# Editing a nanobody against YgiN

The target is the quinol monooxygenase YgiN from Silvimonas: MFVQLVQSRLKDPNAHDVYLALTQDMLAWLRVQAGFVAYELYEGDGYFFDRLVWEDESSCRAAADRFMDTGTAFSMLALVQPEIHTLLGEEIVVAAAQPVA

The starting binder is a nanobody: QVQLQESGGGLVQAGGSLRLSCTASGRTDEITQMGWFRQAPGKEREFVATVTLRRGITDYADSVKGRFTISRDNAKNTVYLQMNSLKPEDTAVYYCAALDLGGAFSTEFPFYWGQGTQVTVSS

Residues are numbered sequentially along each chain, not by an antibody scheme. Every structure and outcome here is a computed prediction, and nothing comes from an assay.

The site follows a largely helical stretch of the target from M68 to A78, then a loop through P82 and I84. The binder's CDR1, CDR2, CDR3 and framework all meet target F74. CDR2 also reaches target D69, T70 and G71, while CDR3 hydrogen-bonds to the loop's backbone. Each design adds edits to the incumbent, the best binder so far.

## CDR1 and CDR3 near target M68

Making M34->A, L101->I and G102->A is predicted to favor binding. CDR1 position 34 only grazes target F74 either way, CDR3 position 101 loosens its contact with target M68, and neither G102 nor A102 holds a steady contact. The contacts don't explain the gain, though alanine may stiffen the loop at 102. This design becomes the incumbent, carrying all three edits forward.

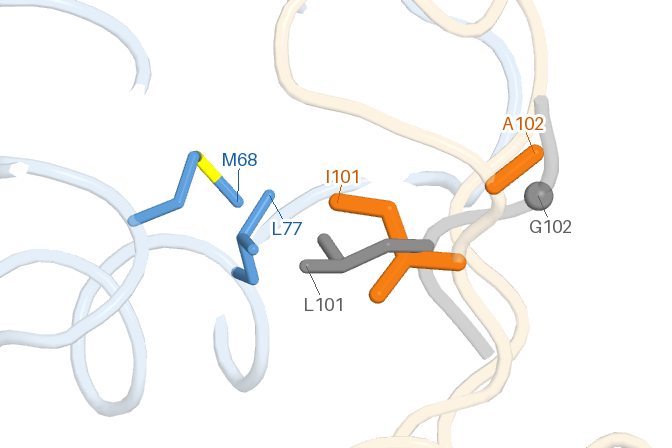
L101->I and G102->A near target M68 and L77, with old side chains gray, new ones orange and target residues blue. These views use one predicted model apiece and draw its polar contacts as dashes; a bond that most other predictions lack is treated as absent in the text.

With I31->L, Q33->H and T107->N, the binder roughly matches the incumbent in predicted binding. CDR1 position 31 stays off the target, while H33 keeps target F74 and hydrogen-bonds to the backbone of M68. In CDR3, N107 retains the backbone bond to target I84 and adds one to T86. Binder F105 gains contacts and L99 loses target L77. The extra bonds bring no net benefit, so the incumbent stays.

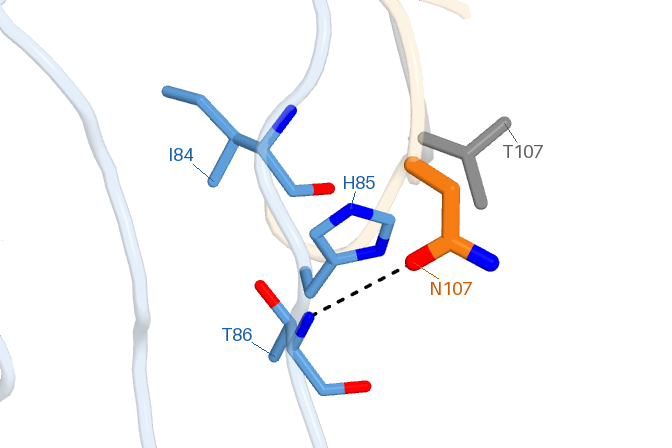
T107->N beside target I84, H85 and T86.

## Around target F74

The T50->Y, F111->M variant is predicted to bind worse. In CDR2, T50 touches target F74, whereas tyrosine spreads across D69 to G71 as well and bonds to their stretch of backbone. In CDR3, M111 keeps target F74, L77 and A78 but lacks an aromatic ring. Either edit could be responsible, and the broader contact does not rescue the pair.

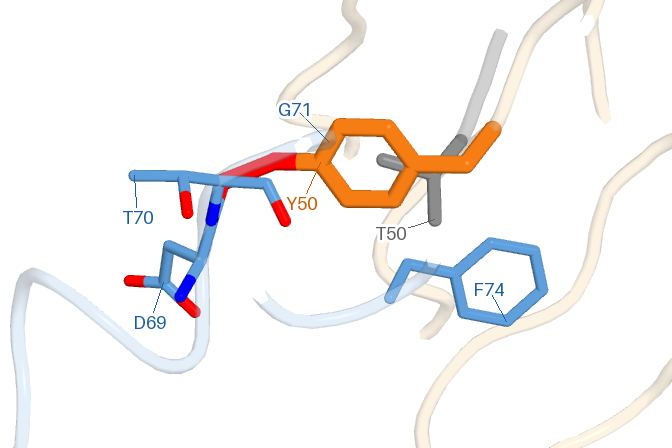
T50->Y with target D69, T70, G71 and F74.

For T50->I, F109->Y and F111->I, predicted affinity declines sharply. I50 still meets target F74, and CDR3's Y109 keeps the phenylalanine's contacts with target M68, L77 and I84. The shorter I111 no longer reaches target F74, and binder Q33 loses it too. Thinner cover over that ring is a plausible cause.

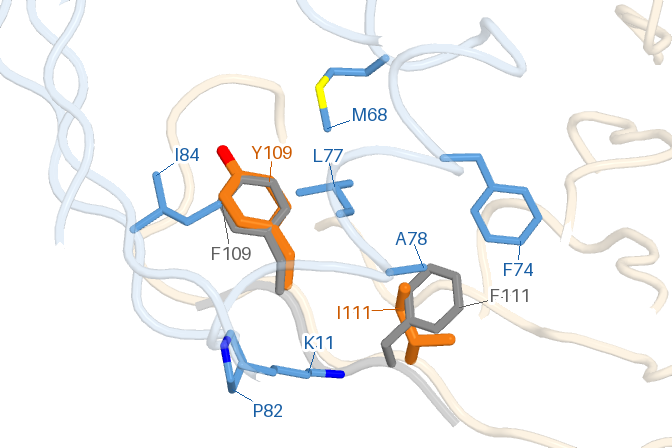
F109->Y and F111->I with target M68, F74, L77, A78 and I84.

Together, Q33->I, F109->M and F111->M decrease the binder's modelled affinity. I33 and M111 keep their predecessors' partners, while M109 lets go of target M68. Two flat rings have become flexible chains, which may fill this hydrophobic surface less snugly.

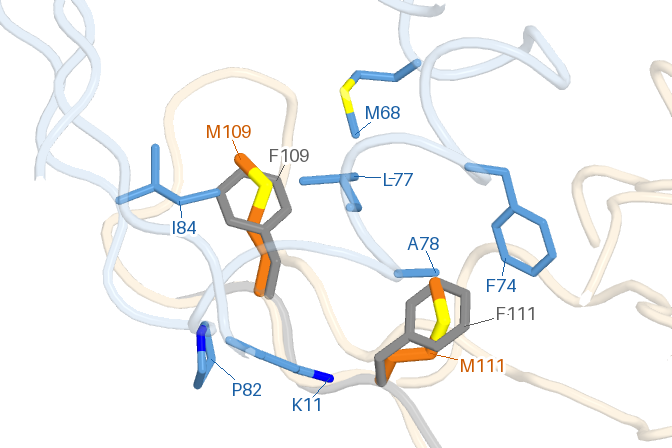
F109->M and F111->M with target M68, F74, L77, A78 and I84.

Making G35->I, A97->M and T107->I strongly disfavors binding in the prediction. No reliable bound arrangement emerges, so the new contacts are unknown. In the incumbent, CDR1's G35 grazes target F74, CDR3's A97 rests against it, and T107 bonds to the backbone of target I84. Larger side chains at 35 and 97 may take up the room F74 needs.

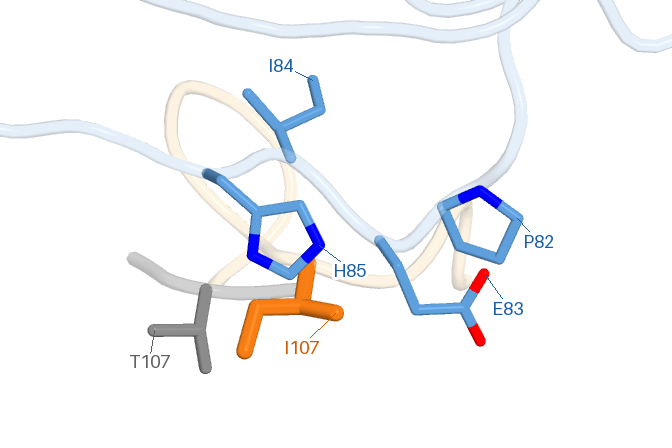
T107->I laid onto the incumbent's pose, near target P82 to H85.

Carrying G35->R and A98->L, the binder falls far short of the incumbent in predicted binding. Both original residues, in CDR1 and CDR3 respectively, only brush target F74, and the variant cannot be placed with confidence. Enlarging G35 is common to this design and the previous one, which suggests crowding without proving it.

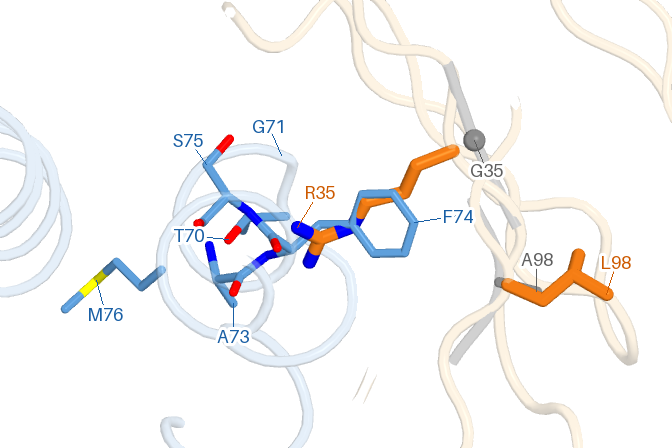
G35->R and A98->L laid onto the incumbent's pose, near target G71, F74 and S75.

## Target D69 and the neighboring hydrophobic surface

The R55->A, F105->Y variant is predicted to bind worse. CDR2's R55 forms a salt bridge with target D69, and alanine leaves no steady contact. CDR3's Y105 keeps target R61, A64 and L88 and adds T86. The missing charge pair is the likelier cost, although the new hydroxyl could contribute.

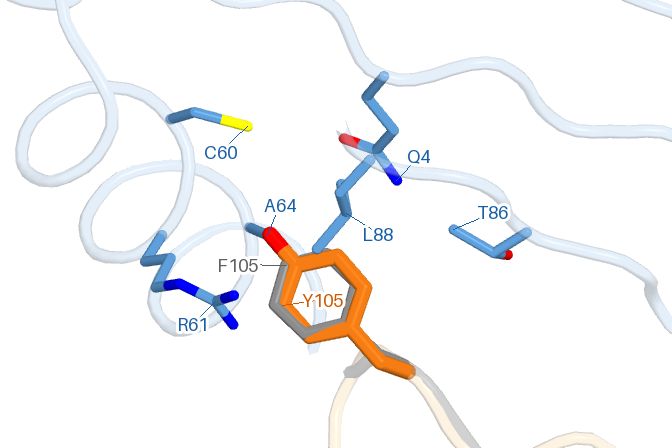
F105->Y among target Q4, C60, R61, A64, T86 and L88.

For T52->K, F109->L and F111->Y, modelled affinity drops steeply. CDR2's K52 stays against target D69 and adds a bond to the M68 backbone, while Y111 adds one to the backbone of target F74. However, L109 loses target M68, binder F37 loses target A78, and binder L99 loses target L77. The new polar bonds seem poor compensation for disturbed packing.

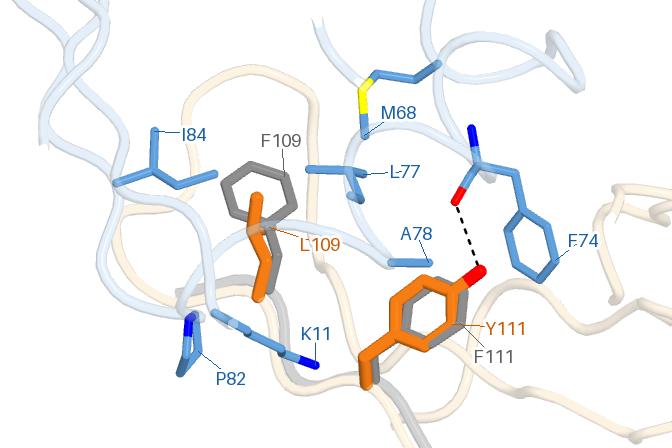
F111->Y and F109->L with target M68, F74, L77, A78 and I84.

The combination of Q33->W, T50->R and E108->D greatly decreases predicted affinity, and the complex has no dependable geometry. Q33 and T50 both border target F74 in the incumbent, so bulky replacements may crowd it. CDR3's E108 lies near target E83, and aspartate keeps that like charge.

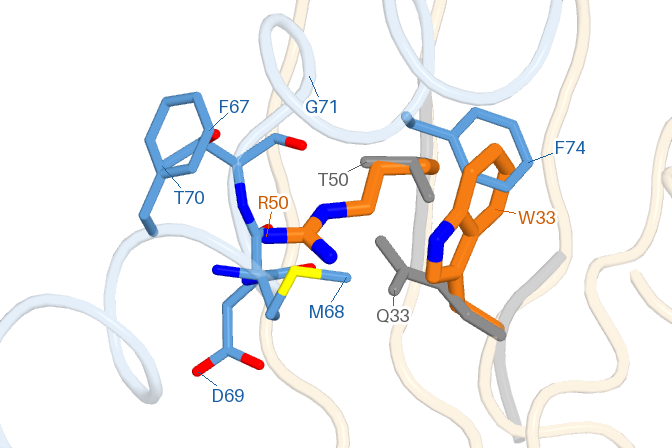
T50->R and Q33->W laid onto the incumbent's pose, near target M68, D69 and F74.

Making L99->Y, S106->W and E108->M, all in CDR3, has a roughly neutral influence on predicted binding. Y99 keeps target F74 and L77. W106 reaches target H85 where serine only skimmed I84, and M108 lies against target P82 and E83 without the charge repulsion. Binder F37, A104 and F105 each lose some contact, perhaps cancelling any benefit. The incumbent stays.

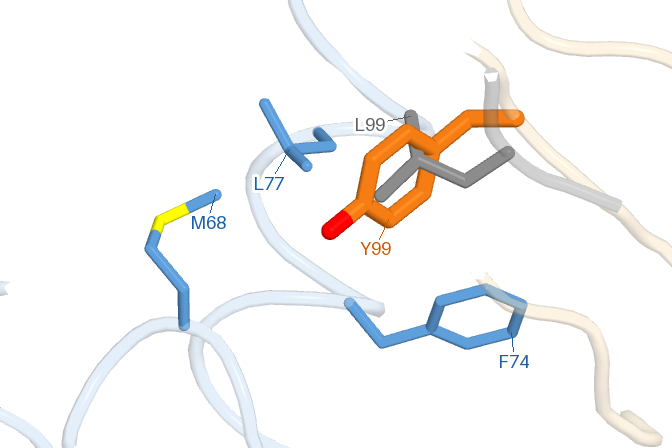
L99->Y beside target M68, F74 and L77.

With D59->H and L99->M, the binder badly underperforms the incumbent in predicted binding. M99 keeps target F74 and L77. CDR2's H59 still touches target G71, but loses T70 and the aspartate's hydrogen bond to the G71 backbone. Since a design with tyrosine at 99 holds level, position 59 is the stronger suspect.

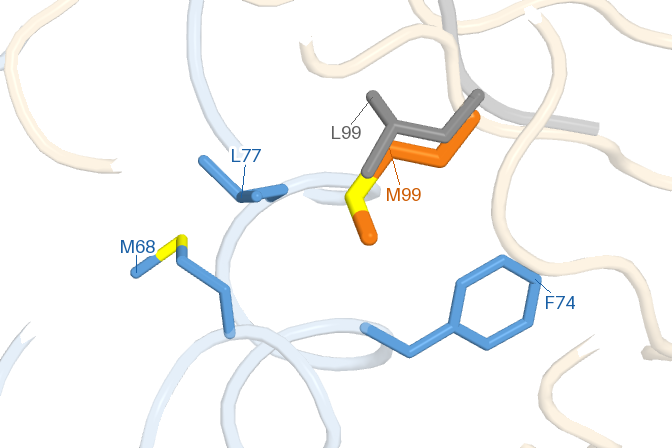
L99->M beside target M68, F74 and L77.

## CDR3 along the target loop

The T107->S, F109->I, P110->N variant is predicted to bind better. Positions 107 and 109 keep their backbone bonds to target I84 and P82, which need no particular side chain. I109 trades target M68 for packing against P82, and N110 gives up proline's faint contact with that residue. Binder F105 gains target Q4 and T86, while F37 loses target A78. The loop may be settling more comfortably, but no single edit can be credited. All three carry forward into the new incumbent.

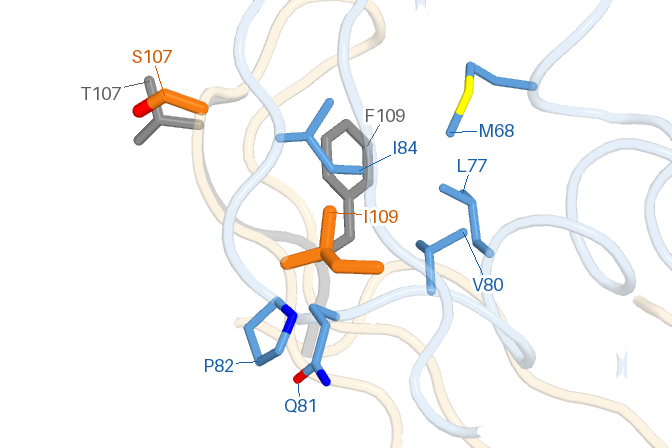
F109->I and T107->S with target M68, L77, P82 and I84.

## The face opposite target D69 to F74

For A34->M, T50->Y and T52->K, predicted affinity declines heavily. Position 34 still just grazes target F74. Y50 again spreads over target D69 to G71 with backbone hydrogen bonds, and K52 adds a salt bridge to D69. Yet binder D59 loses target T70 and A97 loses target F74, suggesting that the larger side chains displace existing contacts.

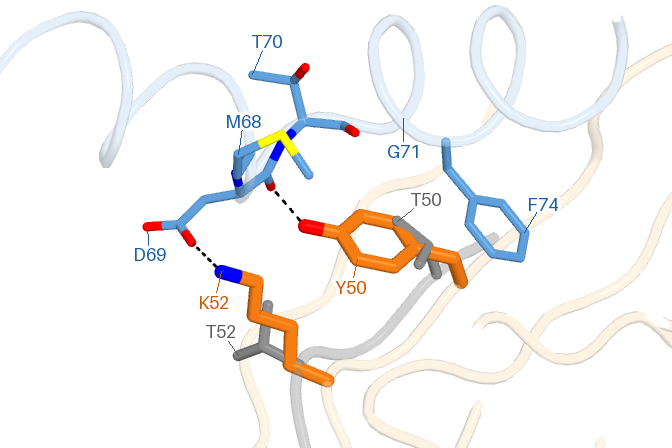
T50->Y and T52->K with target M68 to G71 and F74.

The A34->D and F111->M pair decreases modelled affinity. Both positions keep their contacts, D34 faintly with target F74 and M111 with F74, L77 and A78, so these offer no explanation. Every design with M111 has lost ground, which hints that the ring matters, though a charge at 34 could also be costly.

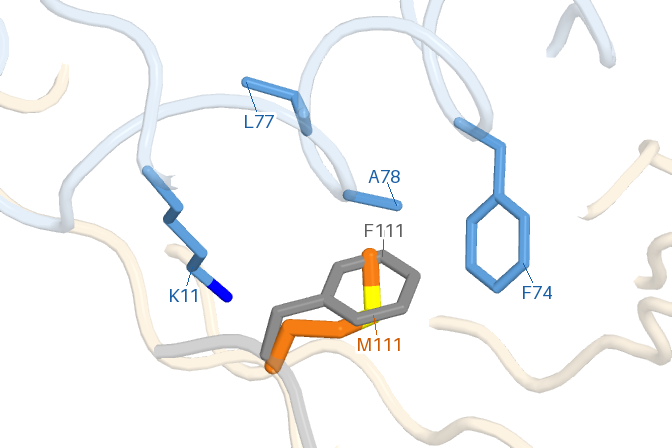
F111->M with target K11, F74, L77 and A78.

## The flanks of the site

Making F105->L and S106->Q in CDR3 is predicted to disfavor binding. F105 spans target Q4, R61, A64, T86 and L88, whereas leucine retains only L88. Position 106 remains marginal, and binder I101 and A104 lose target M68 and A64. The smaller side chain at 105 probably cannot bridge the target's helix and strands.

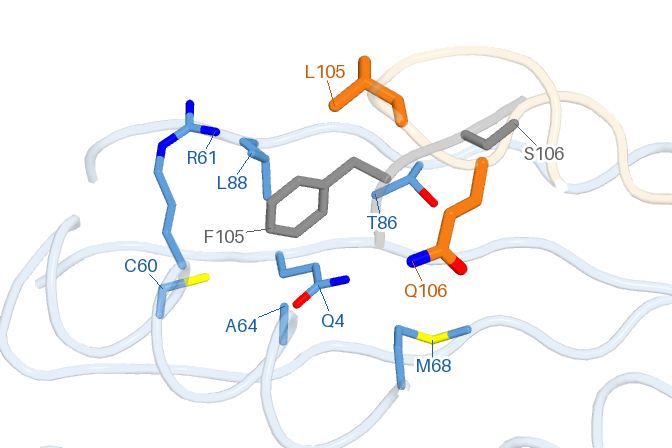
F105->L and S106->Q among target Q4, R61, A64, T86 and L88.

Carrying A34->M, D59->N and S107->H, the binder trails the incumbent in predicted binding. Position 34 still only brushes target F74. H107 adds a further bond to target I84 and contact with T86. N59 stays against target T70 and G71, but bonds to the backbone of D69 instead of G71. As with histidine, losing the carboxylate's bond to G71 may be the cost.

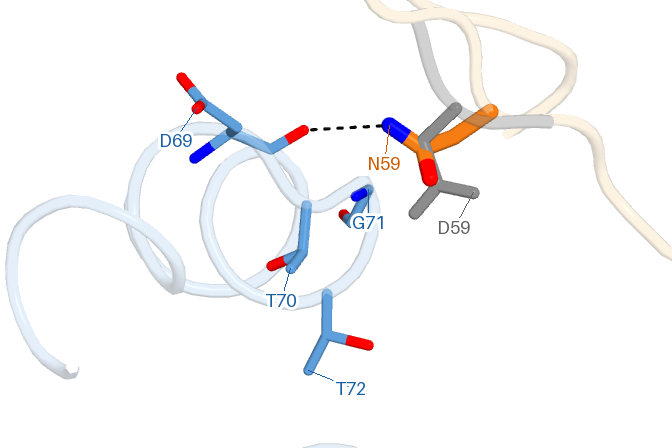
D59->N beside target D69 to T72.

The R55->Y, D59->E, F105->L variant is predicted to bind far worse, with no trustworthy placement on the target. The edits remove the charge that pairs with target D69, lengthen the side chain that bonds to G71, and shrink the one that spans A64 to L88. Any of these could contribute.

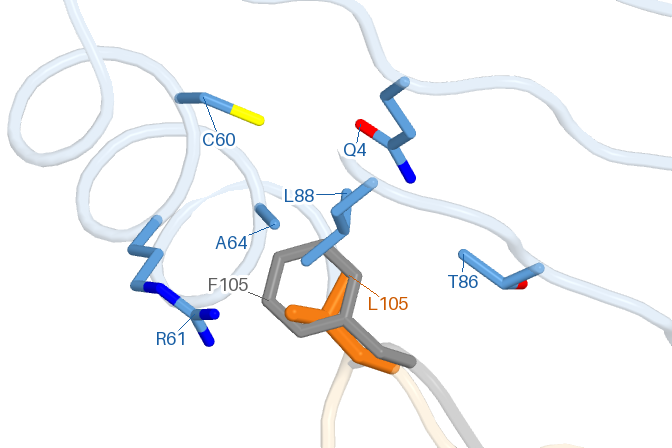
F105->L among target Q4, C60, R61, A64, T86 and L88.

For Q33->H and I109->F, predicted affinity improves. H33 keeps target F74 and again bonds to the backbone of M68. The restored F109 keeps target L77, P82 and I84 and extends to V80 and Q81, so the ring appears to fill this loop more fully than isoleucine. H33 appeared earlier in a level design, and neither edit is tested alone. Both are kept.

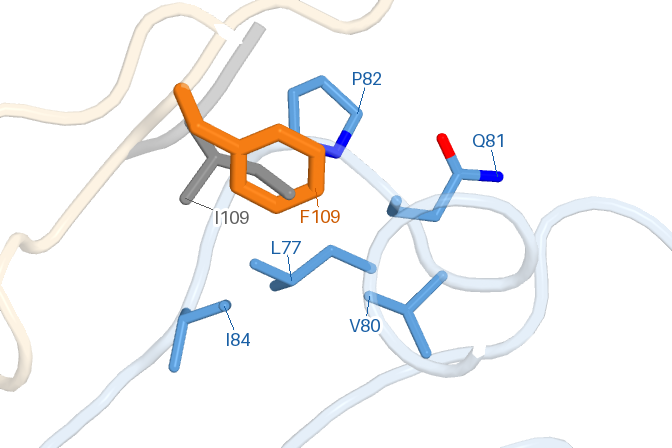
I109->F against target L77, V80, Q81, P82 and I84.

## The whole interface

That design is the best overall, with a confidently modelled interface and far better predicted binding than the start. It carries Q33->H, M34->A, L101->I, G102->A, T107->S and P110->N.

Its sequence is: QVQLQESGGGLVQAGGSLRLSCTASGRTDEITHAGWFRQAPGKEREFVATVTLRRGITDYADSVKGRFTISRDNAKNTVYLQMNSLKPEDTAVYYCAALDIAGAFSSEFNFYWGQGTQVTVSS

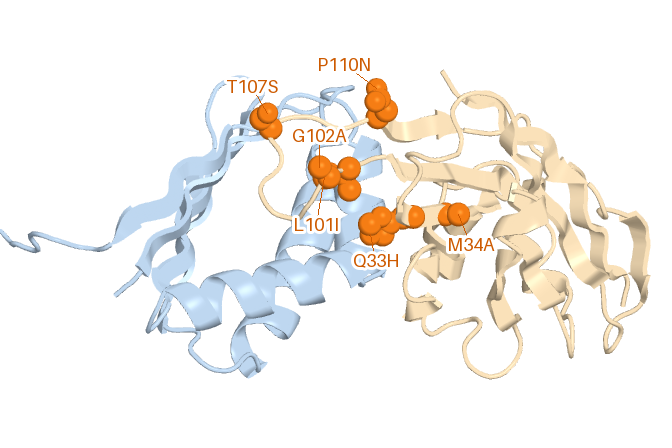
The final complex, with the target pale blue, the binder pale orange and side chains that differ from the start as orange spheres.

The predictions favor a close, mostly hydrophobic enclosure for target F74, formed by binder H33, F37, F47, T50, A97, L99 and F111. Keep positions 35, 50 and 97 small, and keep phenylalanine at 111. Histidine at 33 can both border F74 and bond to the target backbone.

On one flank, the models favor R55 pairing with target D69 and D59 bonding to the backbone of G71. On the other, they favor F105 bridging helix and strands, and backbone bonds from 107 and 109 to target I84 and P82. Position 109 suits a hydrophobic side chain, with phenylalanine in the best design and isoleucine also accommodated.

Avoid crowding F74, giving up the charges at 55 and 59, or shrinking F105. These lessons are inferred from combined edits, but designs that add hydrogen bonds or a salt bridge while disturbing the existing fit repeatedly fail to improve predicted binding.